Client: My target is a PIN domain-containing protein from Alphaproteobacteria, possibly just one domain of it: MRLLLDTHALIWWLIDSPKLSRSAHAAIADGRNEILVSAVSAIEVTTKYRRGRLPEAEPLAVAFERETASEGFMSLPISIAHAAMAGGLRIQHADPFDRLLIAQAQLEEALLVSNEKLFDGFGVKRLW

The starting design is a 71-residue minibinder: SYDEDVEGDKSDFDKFVEEVAQDVADAKAAGDKQKYQDASDMLRILLENYEGFMVLFSLMLKEARAAEAAQ

Backbone model:
């Protein structure tokens, strides 16, 4: 299966947090699954950490590509198709990061690993 | 307002790009090879994905303005 991690799922995996559900942990740990990490998460983690938020994200905020590559996770850039779909979503007041993750999960036909129930309303399959 | 929030997110992204570019320059001047590589990787991620973010912000602003006009 192709799994797209949201930003918190990625952080919680890297710090071995109990906040990561057992189902999410098992799916990420399963070597048969392809784990995708979006450029969205690189931007979200680094910007929030620099603003004094998400202190637990320091390894990612300092060395995002190095940390995700060491896990064998695959980078997912933002295509124009991703951006166009994200911009067309009818989600009042959803931030750009959520919009892009929804669009990427749909277009890449990936299961979104996230505890956010918001994602259930957009034809995205969510794992938690 | 939603259109002000979107403009703020766009401005924050541009500011972040400038900050990372400065980090690259500072790490090079300090001779810190690991910081230089890590900051350069982040700058590359930002620049490679810049157009995608700008397209998204433009579409979100268009949506916000269309919604206001319908009220």
């Amino acid at each position: 299966m192709r799994l797209l991690l949201d930003t918190h799922a990625l952080i919680w995996w890297l710090i071995d947090s109990p906040k990561l559900s057992r189902s999410a942990h098992a799916a990420i740990a399963d070597g048969r699954n392809e784990i995708l990490v979006s450029a969205v998460s690189a931007i979200e983690v680094t910007t929030k950490y620099r603003r004094g938020r998400l202190p637990e994200a320091e390894p990612l905020a300092v060395a995002f590509e190095r940390e995700t590559a060491s896990e064998g996770f695959m980078s997912l850039p933002i295509s124009i198709a991703h951006a166009a779909m994200a911009g067309g979503l009818r989600i009042q007041h959803a931030d750009p990061f959520d919009r892009l993750l929804i669009a990427q999960a749909q277009l890449e036909e990936a299961l979104l690993v996230s505890n956010e129930k918001l994602f259930d309303g957009f034809g995205v399959k969510r794992l938690w | 307002s939603y259109d002000e929030d979107v403009e703020g997110d766009k401005s924050d992204f541009d500011k972040f790009v400038e900050e990372v570019a400065q980090d690259v320059a500072d790490a090079k001047a300090a001779g810190d090879k690991q910081k230089y590589q890590d900051a350069s990787d982040m700058l590359r991620i930002l620049l490679e994905n810049y157009e995608g973010f700008m397209v998204l912000f433009s579409l979100m602003l268009k949506e916000a303005r269309a919604a206001e006009a319908a009220q």

What is the site like?

Consultant: It is mostly helical, with a nonpolar patch formed by target I43, I78, P96, F97 and L100. Binder helix 2 covers much of it, while helix 1 reaches target T46, T47, R50 and R51. Target E65, R66 and R99 offer further charged partners. All structures and binding changes here are computed predictions, unconfirmed by measurement.

Client: Take each variant against the best design so far, the incumbent. What does F16T in binder helix 1 do?

Consultant: It is predicted to bind far more tightly and becomes the incumbent. F16 lies against target T46, T47 and R50. The smaller threonine keeps the first two contacts and hydrogen-bonds to target R51, which also gains a salt bridge from binder E19 and a backbone hydrogen bond with binder D12. Removing the ring probably lets this polar region fit together better.

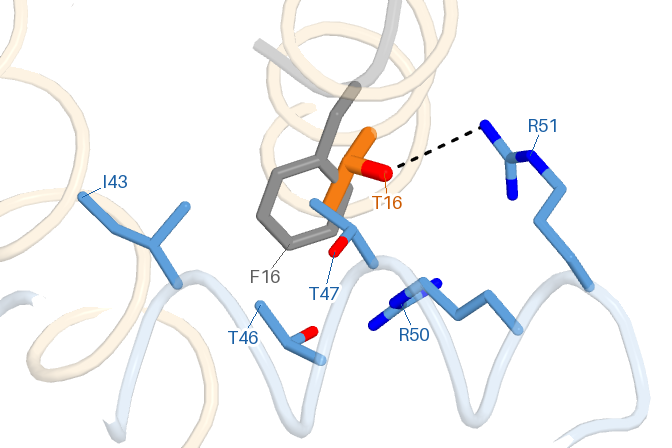
F16T beside target T46, T47, R50 and R51, with the old side chain gray, the new one orange and target residues blue. Only one of the repeated predictions is pictured each time, with dashes for its possible hydrogen bonds; only those that persist from model to model count as bonds in the text.

Client: And F53S, in helix 2?

Consultant: The predicted effect is strongly negative. F53 nestles among target I43, I78, F97 and L100, and serine is probably too small and polar to replace it. The variant has no reliable modelled complex to confirm that.

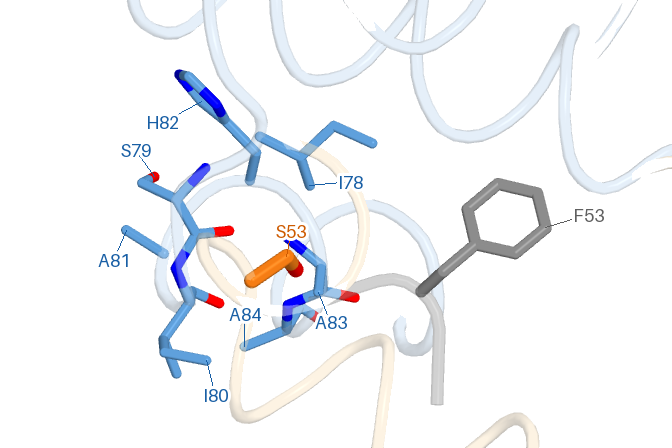
F53S overlaid on the incumbent's pose, with target I78, I80 and A83.

Client: What about N49F?

Consultant: It is predicted to bind far worse. Binder N49, in helix 2, touches target A39 and I78 and hydrogen-bonds to the I78 backbone. The variant's placement is uncertain, but phenylalanine cannot make that bond and may crowd the spot.

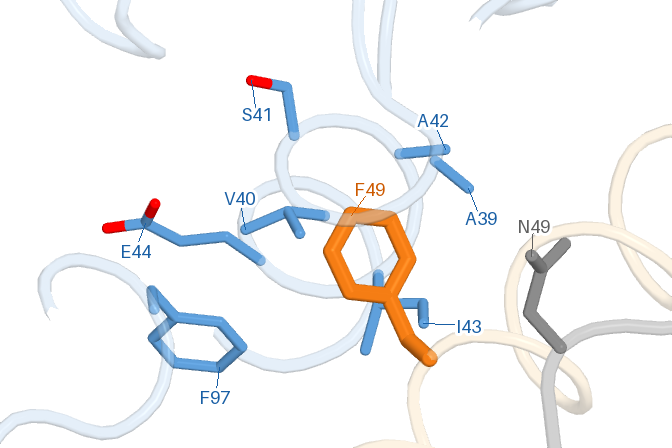
N49F overlaid on the incumbent's pose, with target A39, A42 and I43.

Client: How does F13N+E19D fare?

Consultant: This pair is predicted to bind much more weakly, with no dependable bound structure. In the incumbent's helix 1, F13 rests on target I43 and E19 pairs with target R51. Asparagine sacrifices nonpolar surface and aspartate shortens the acid's reach, so either could be responsible.

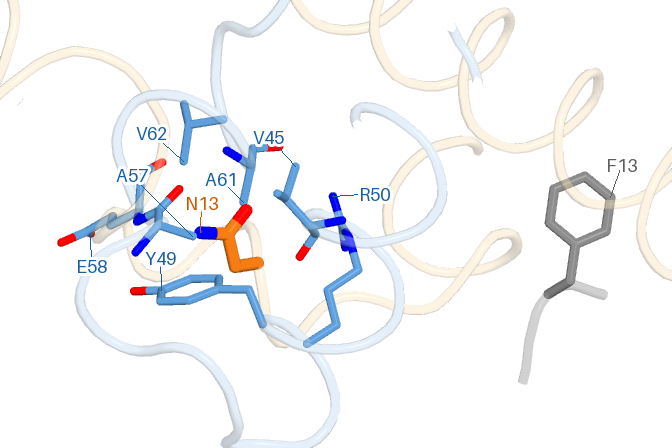
F13N overlaid on the incumbent's pose, with target V45, Y49 and R50.

Client: And Q34E+M42I, both in helix 2?

Consultant: Predicted binding is about the same, so the incumbent stays. Q34 lies against target R66, which glutamate only grazes despite its opposite charge. Binder position 42 trades target T46 for V62, perhaps an even exchange.

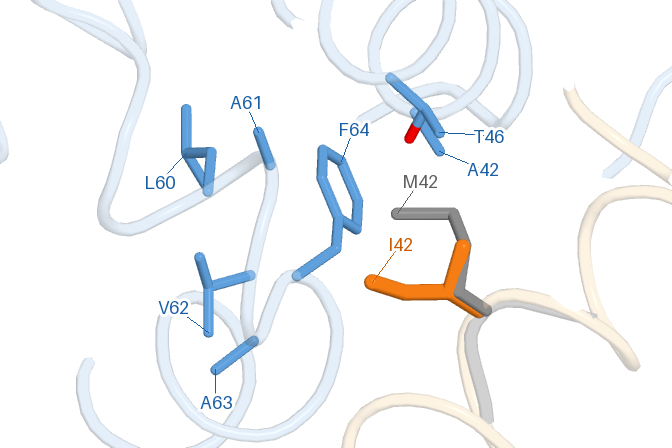
M42I with target T46, V62 and F64.

Client: What happens with F13Q+Q34V?

Consultant: The predicted effect is large and negative, and the new contacts cannot be assigned. The old side chains meet target I43 and R66, respectively. A polar amide at binder position 13 again accompanies a steep loss, which suggests that I43 needs a nonpolar partner, though neither variant isolates this.

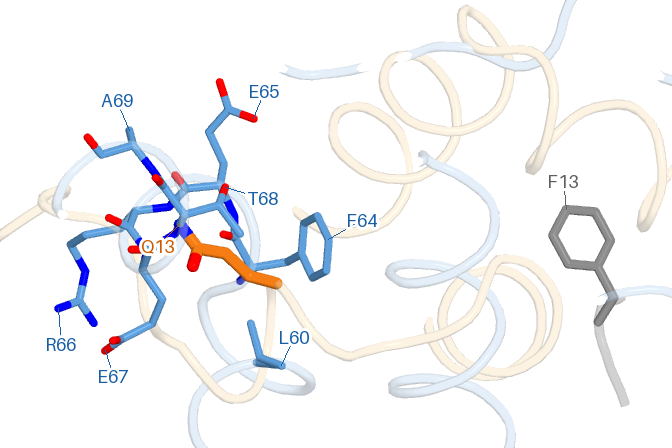
F13Q overlaid on the incumbent's pose, with target F64, E65 and R66.

Client: And F13V+V20E?

Consultant: The predicted effect is neutral. Valine only brushes target I43 and T47, but remains nonpolar. Binder V20 hardly reaches target T46 and R50, whereas E20 forms a salt bridge with R50. Either a small hydrophobic residue suffices at 13, or the bridge offsets a loss.

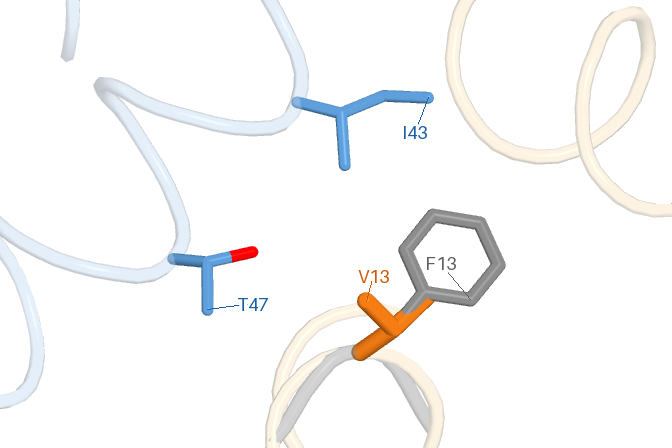
F13V with target I43 and T47.

Client: What does Q34D do alone?

Consultant: It leaves predicted binding essentially unchanged. The shorter aspartate loses target R66 and finds no lasting partner, so that contact seems to contribute little.

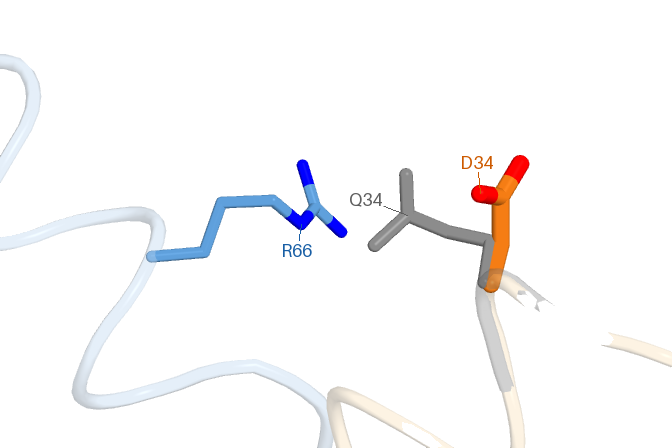
Q34D with target R66.

Client: How about G52A+F53M?

Consultant: This variant is predicted to bind better, and both mutations join F16T in the incumbent. Glycine only skims target I78, I80 and A83, while alanine sits against I78 and generally favors a helix. Methionine keeps the ring's contacts with target I43, I78 and L100, though not F97, and its flexibility may suit the patch. The credit cannot be divided between them.

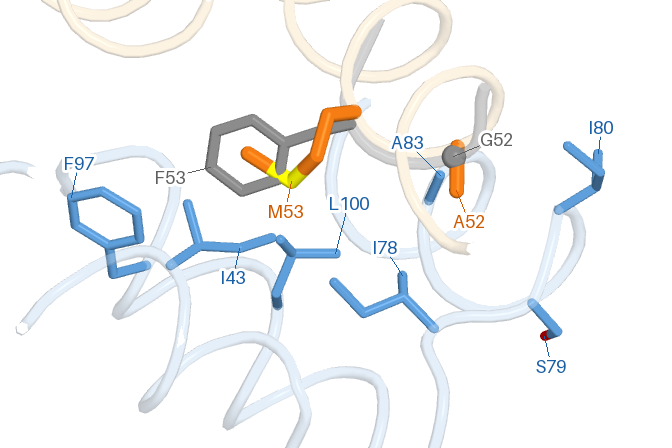
G52A+F53M with target I43, I78, F97 and L100.

Client: And L56Q?

Consultant: It is predicted to bind far more weakly. Binder L56, a helical turn beyond M53, fits against target A86, P96 and L100. No trustworthy complex emerges, but burying an amide among those nonpolar residues is probably costly.

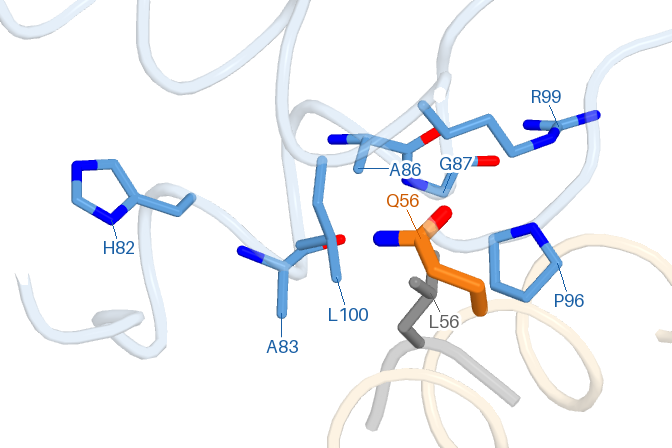
L56Q overlaid on the incumbent's pose, with target A86, P96 and L100.

Client: What about Q37E+A52P?

Consultant: There is little predicted change, and neither is kept. Binder position 37 has no persistent target contact either way. Proline retains alanine's contact with target I78 and adds I80, but its tendency to strain helices may cancel any benefit.

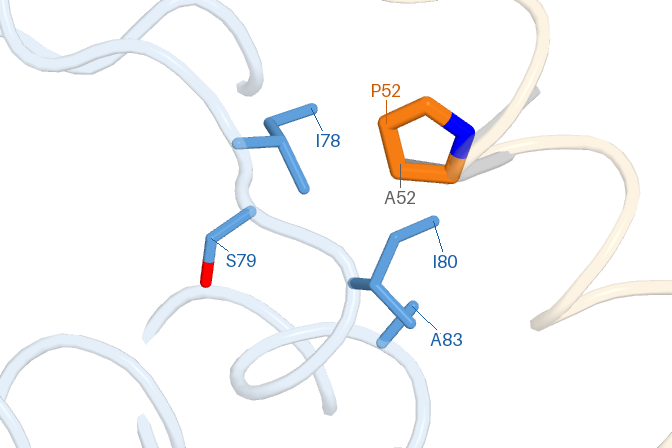
A52P with target I78 and I80.

Client: And D9L+V20E, in helix 1?

Consultant: It is predicted to bind about as well as the incumbent. Leucine rests on target P96, as aspartate does. E20 again turns a marginal contact into a salt bridge with target R50. Binder D23 already pairs with that arginine, so another acid may add little.

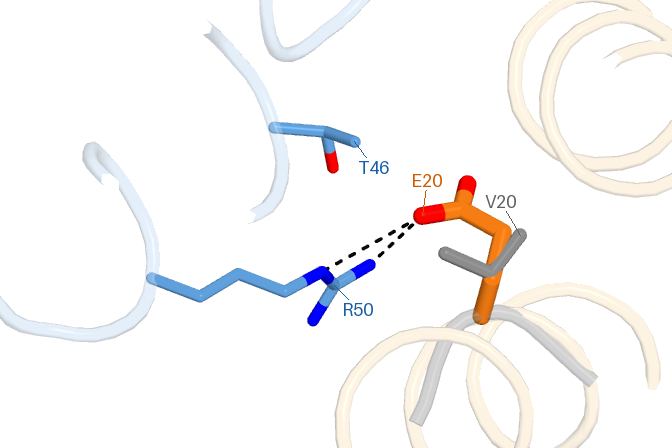
V20E with target T46 and R50.

Client: What does D23E+Q34W do?

Consultant: The predicted effect is negligible. The longer acid at binder position 23 preserves the bridge to target R50. Tryptophan gives up glutamine's contact with target R66, consistent with position 34 being dispensable.

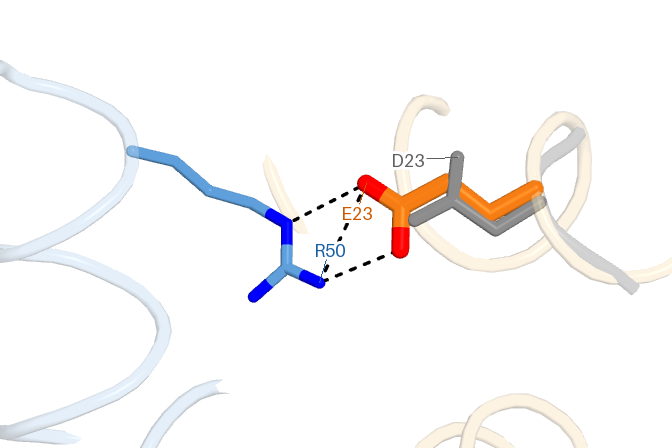
D23E with target R50.

Client: How about D12N+V55F?

Consultant: Predicted binding stays level. In helix 1, N12 replaces a salt bridge to target R51 with hydrogen bonds. In helix 2, V55 touches target A83, while phenylalanine also covers I80 and A84. The broader coverage brings no net gain in this pairing.

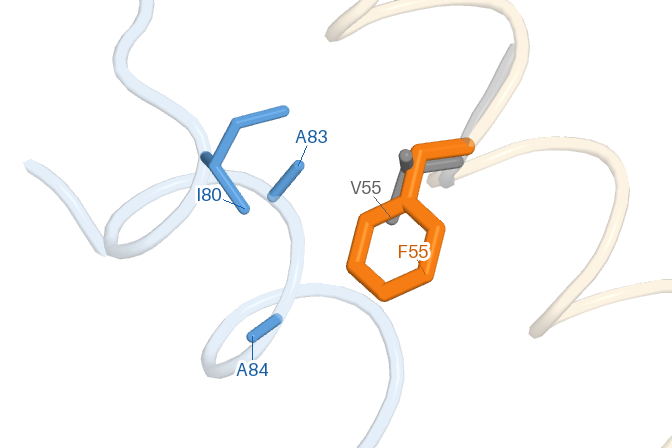
V55F with target I80, A83 and A84.

Client: And A30S+M42I?

Consultant: It is predicted to bind about equally well. Binder position 30, in helix 1, holds no stable contact before or after. In this incumbent, M42 meets target A42, T46 and F64, and isoleucine again shifts to V62. That area appears to accept either nonpolar arrangement.

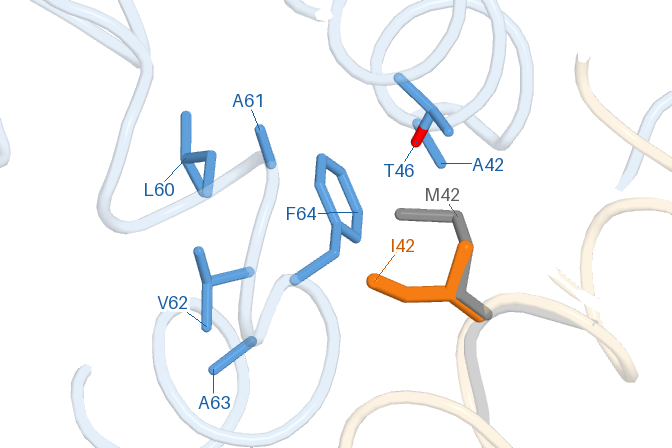
M42I with target A42, T46, V62 and F64.

Client: What happens with M53E?

Consultant: It is predicted to bind much worse, and its placement is unreliable. Methionine lies among target I43, I78 and L100, which offer no partner for a charge. Together with F53S, this suggests that the position needs a sizeable hydrophobic side chain.

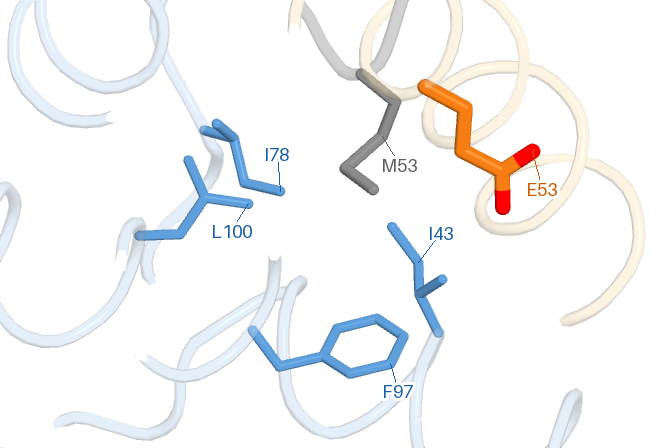
M53E overlaid on the incumbent's pose, with target I43, I78, F97 and L100.

Client: And Y2E+E51P?

Consultant: The predicted effect is roughly nil. At the start of helix 1, Y2 hydrogen-bonds to target R99, whereas glutamate bonds to and lies against target H93. In helix 2, proline loses most of E51's contact with target I80. Neither original contact looks essential.

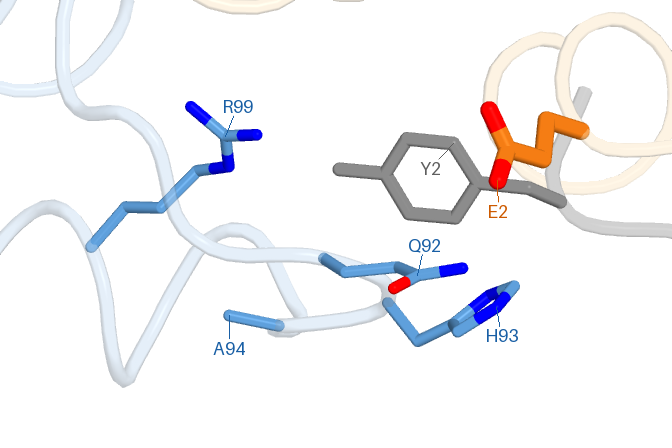
Y2E with target H93 and R99.

Client: What about L46F+E63M?

Consultant: Predicted binding hardly moves. Phenylalanine keeps leucine's contact with target I43 and adds T46. Farther along helix 2, methionine forfeits the salt bridge to target R99 and only grazes G87 and L89. The two effects may be small or may cancel.

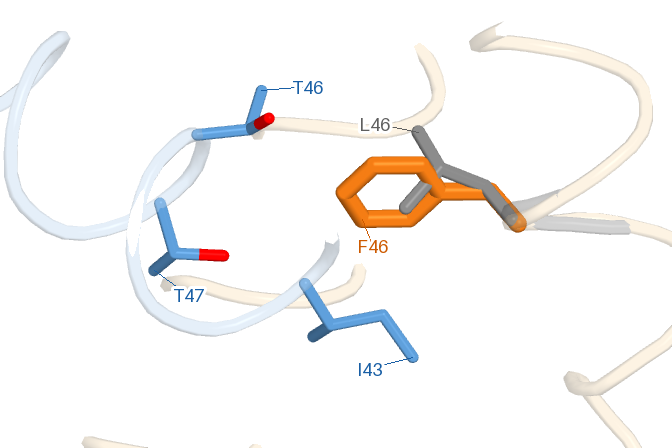
L46F with target I43, T46 and T47.

Client: And Y2I?

Consultant: It is predicted to bind much like the incumbent. Isoleucine loses tyrosine's hydrogen bond to target R99 without a lasting replacement, so that bond appears to matter little.

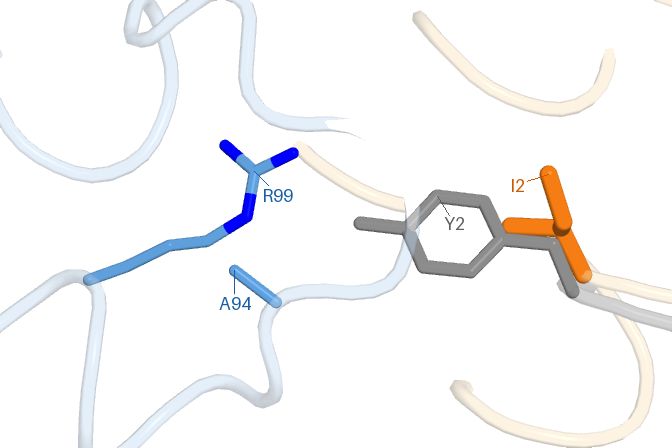
Y2I with target A94 and R99.

Client: Which design ranks best overall?

Consultant: F16T+G52A+F53M, which has a confidently modelled interface and is predicted to bind far better than the start: SYDEDVEGDKSDFDKTVEEVAQDVADAKAAGDKQKYQDASDMLRILLENYEAMMVLFSLMLKEARAAEAAQ

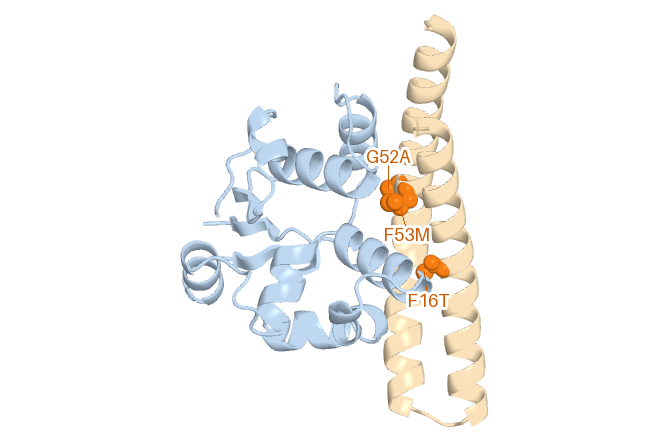
The whole final complex, with the target pale blue, the binder pale orange and the side chains of F16T+G52A+F53M as orange spheres.

Client: So what does this target want from a binder?

Consultant: The predictions favor a hydrophobic face on helix 2 against target I43, I78, P96 and L100. That means methionine or phenylalanine at binder position 53 and leucine at 56, with A52 plus M53 preferred to the starting pair. They also favor binder N49, which bonds to the target backbone. On helix 1, they favor threonine over phenylalanine at 16 and probably a nonpolar residue at 13, with nearby acids meeting target R50 and R51.

Binder positions 2 and 34 tolerate change, 42 appears to accept isoleucine, and variants adding another salt bridge or a larger ring show no predicted gain. The changes to avoid are a bulky ring at 49 and polar or charged side chains at 53, 56 and probably 13.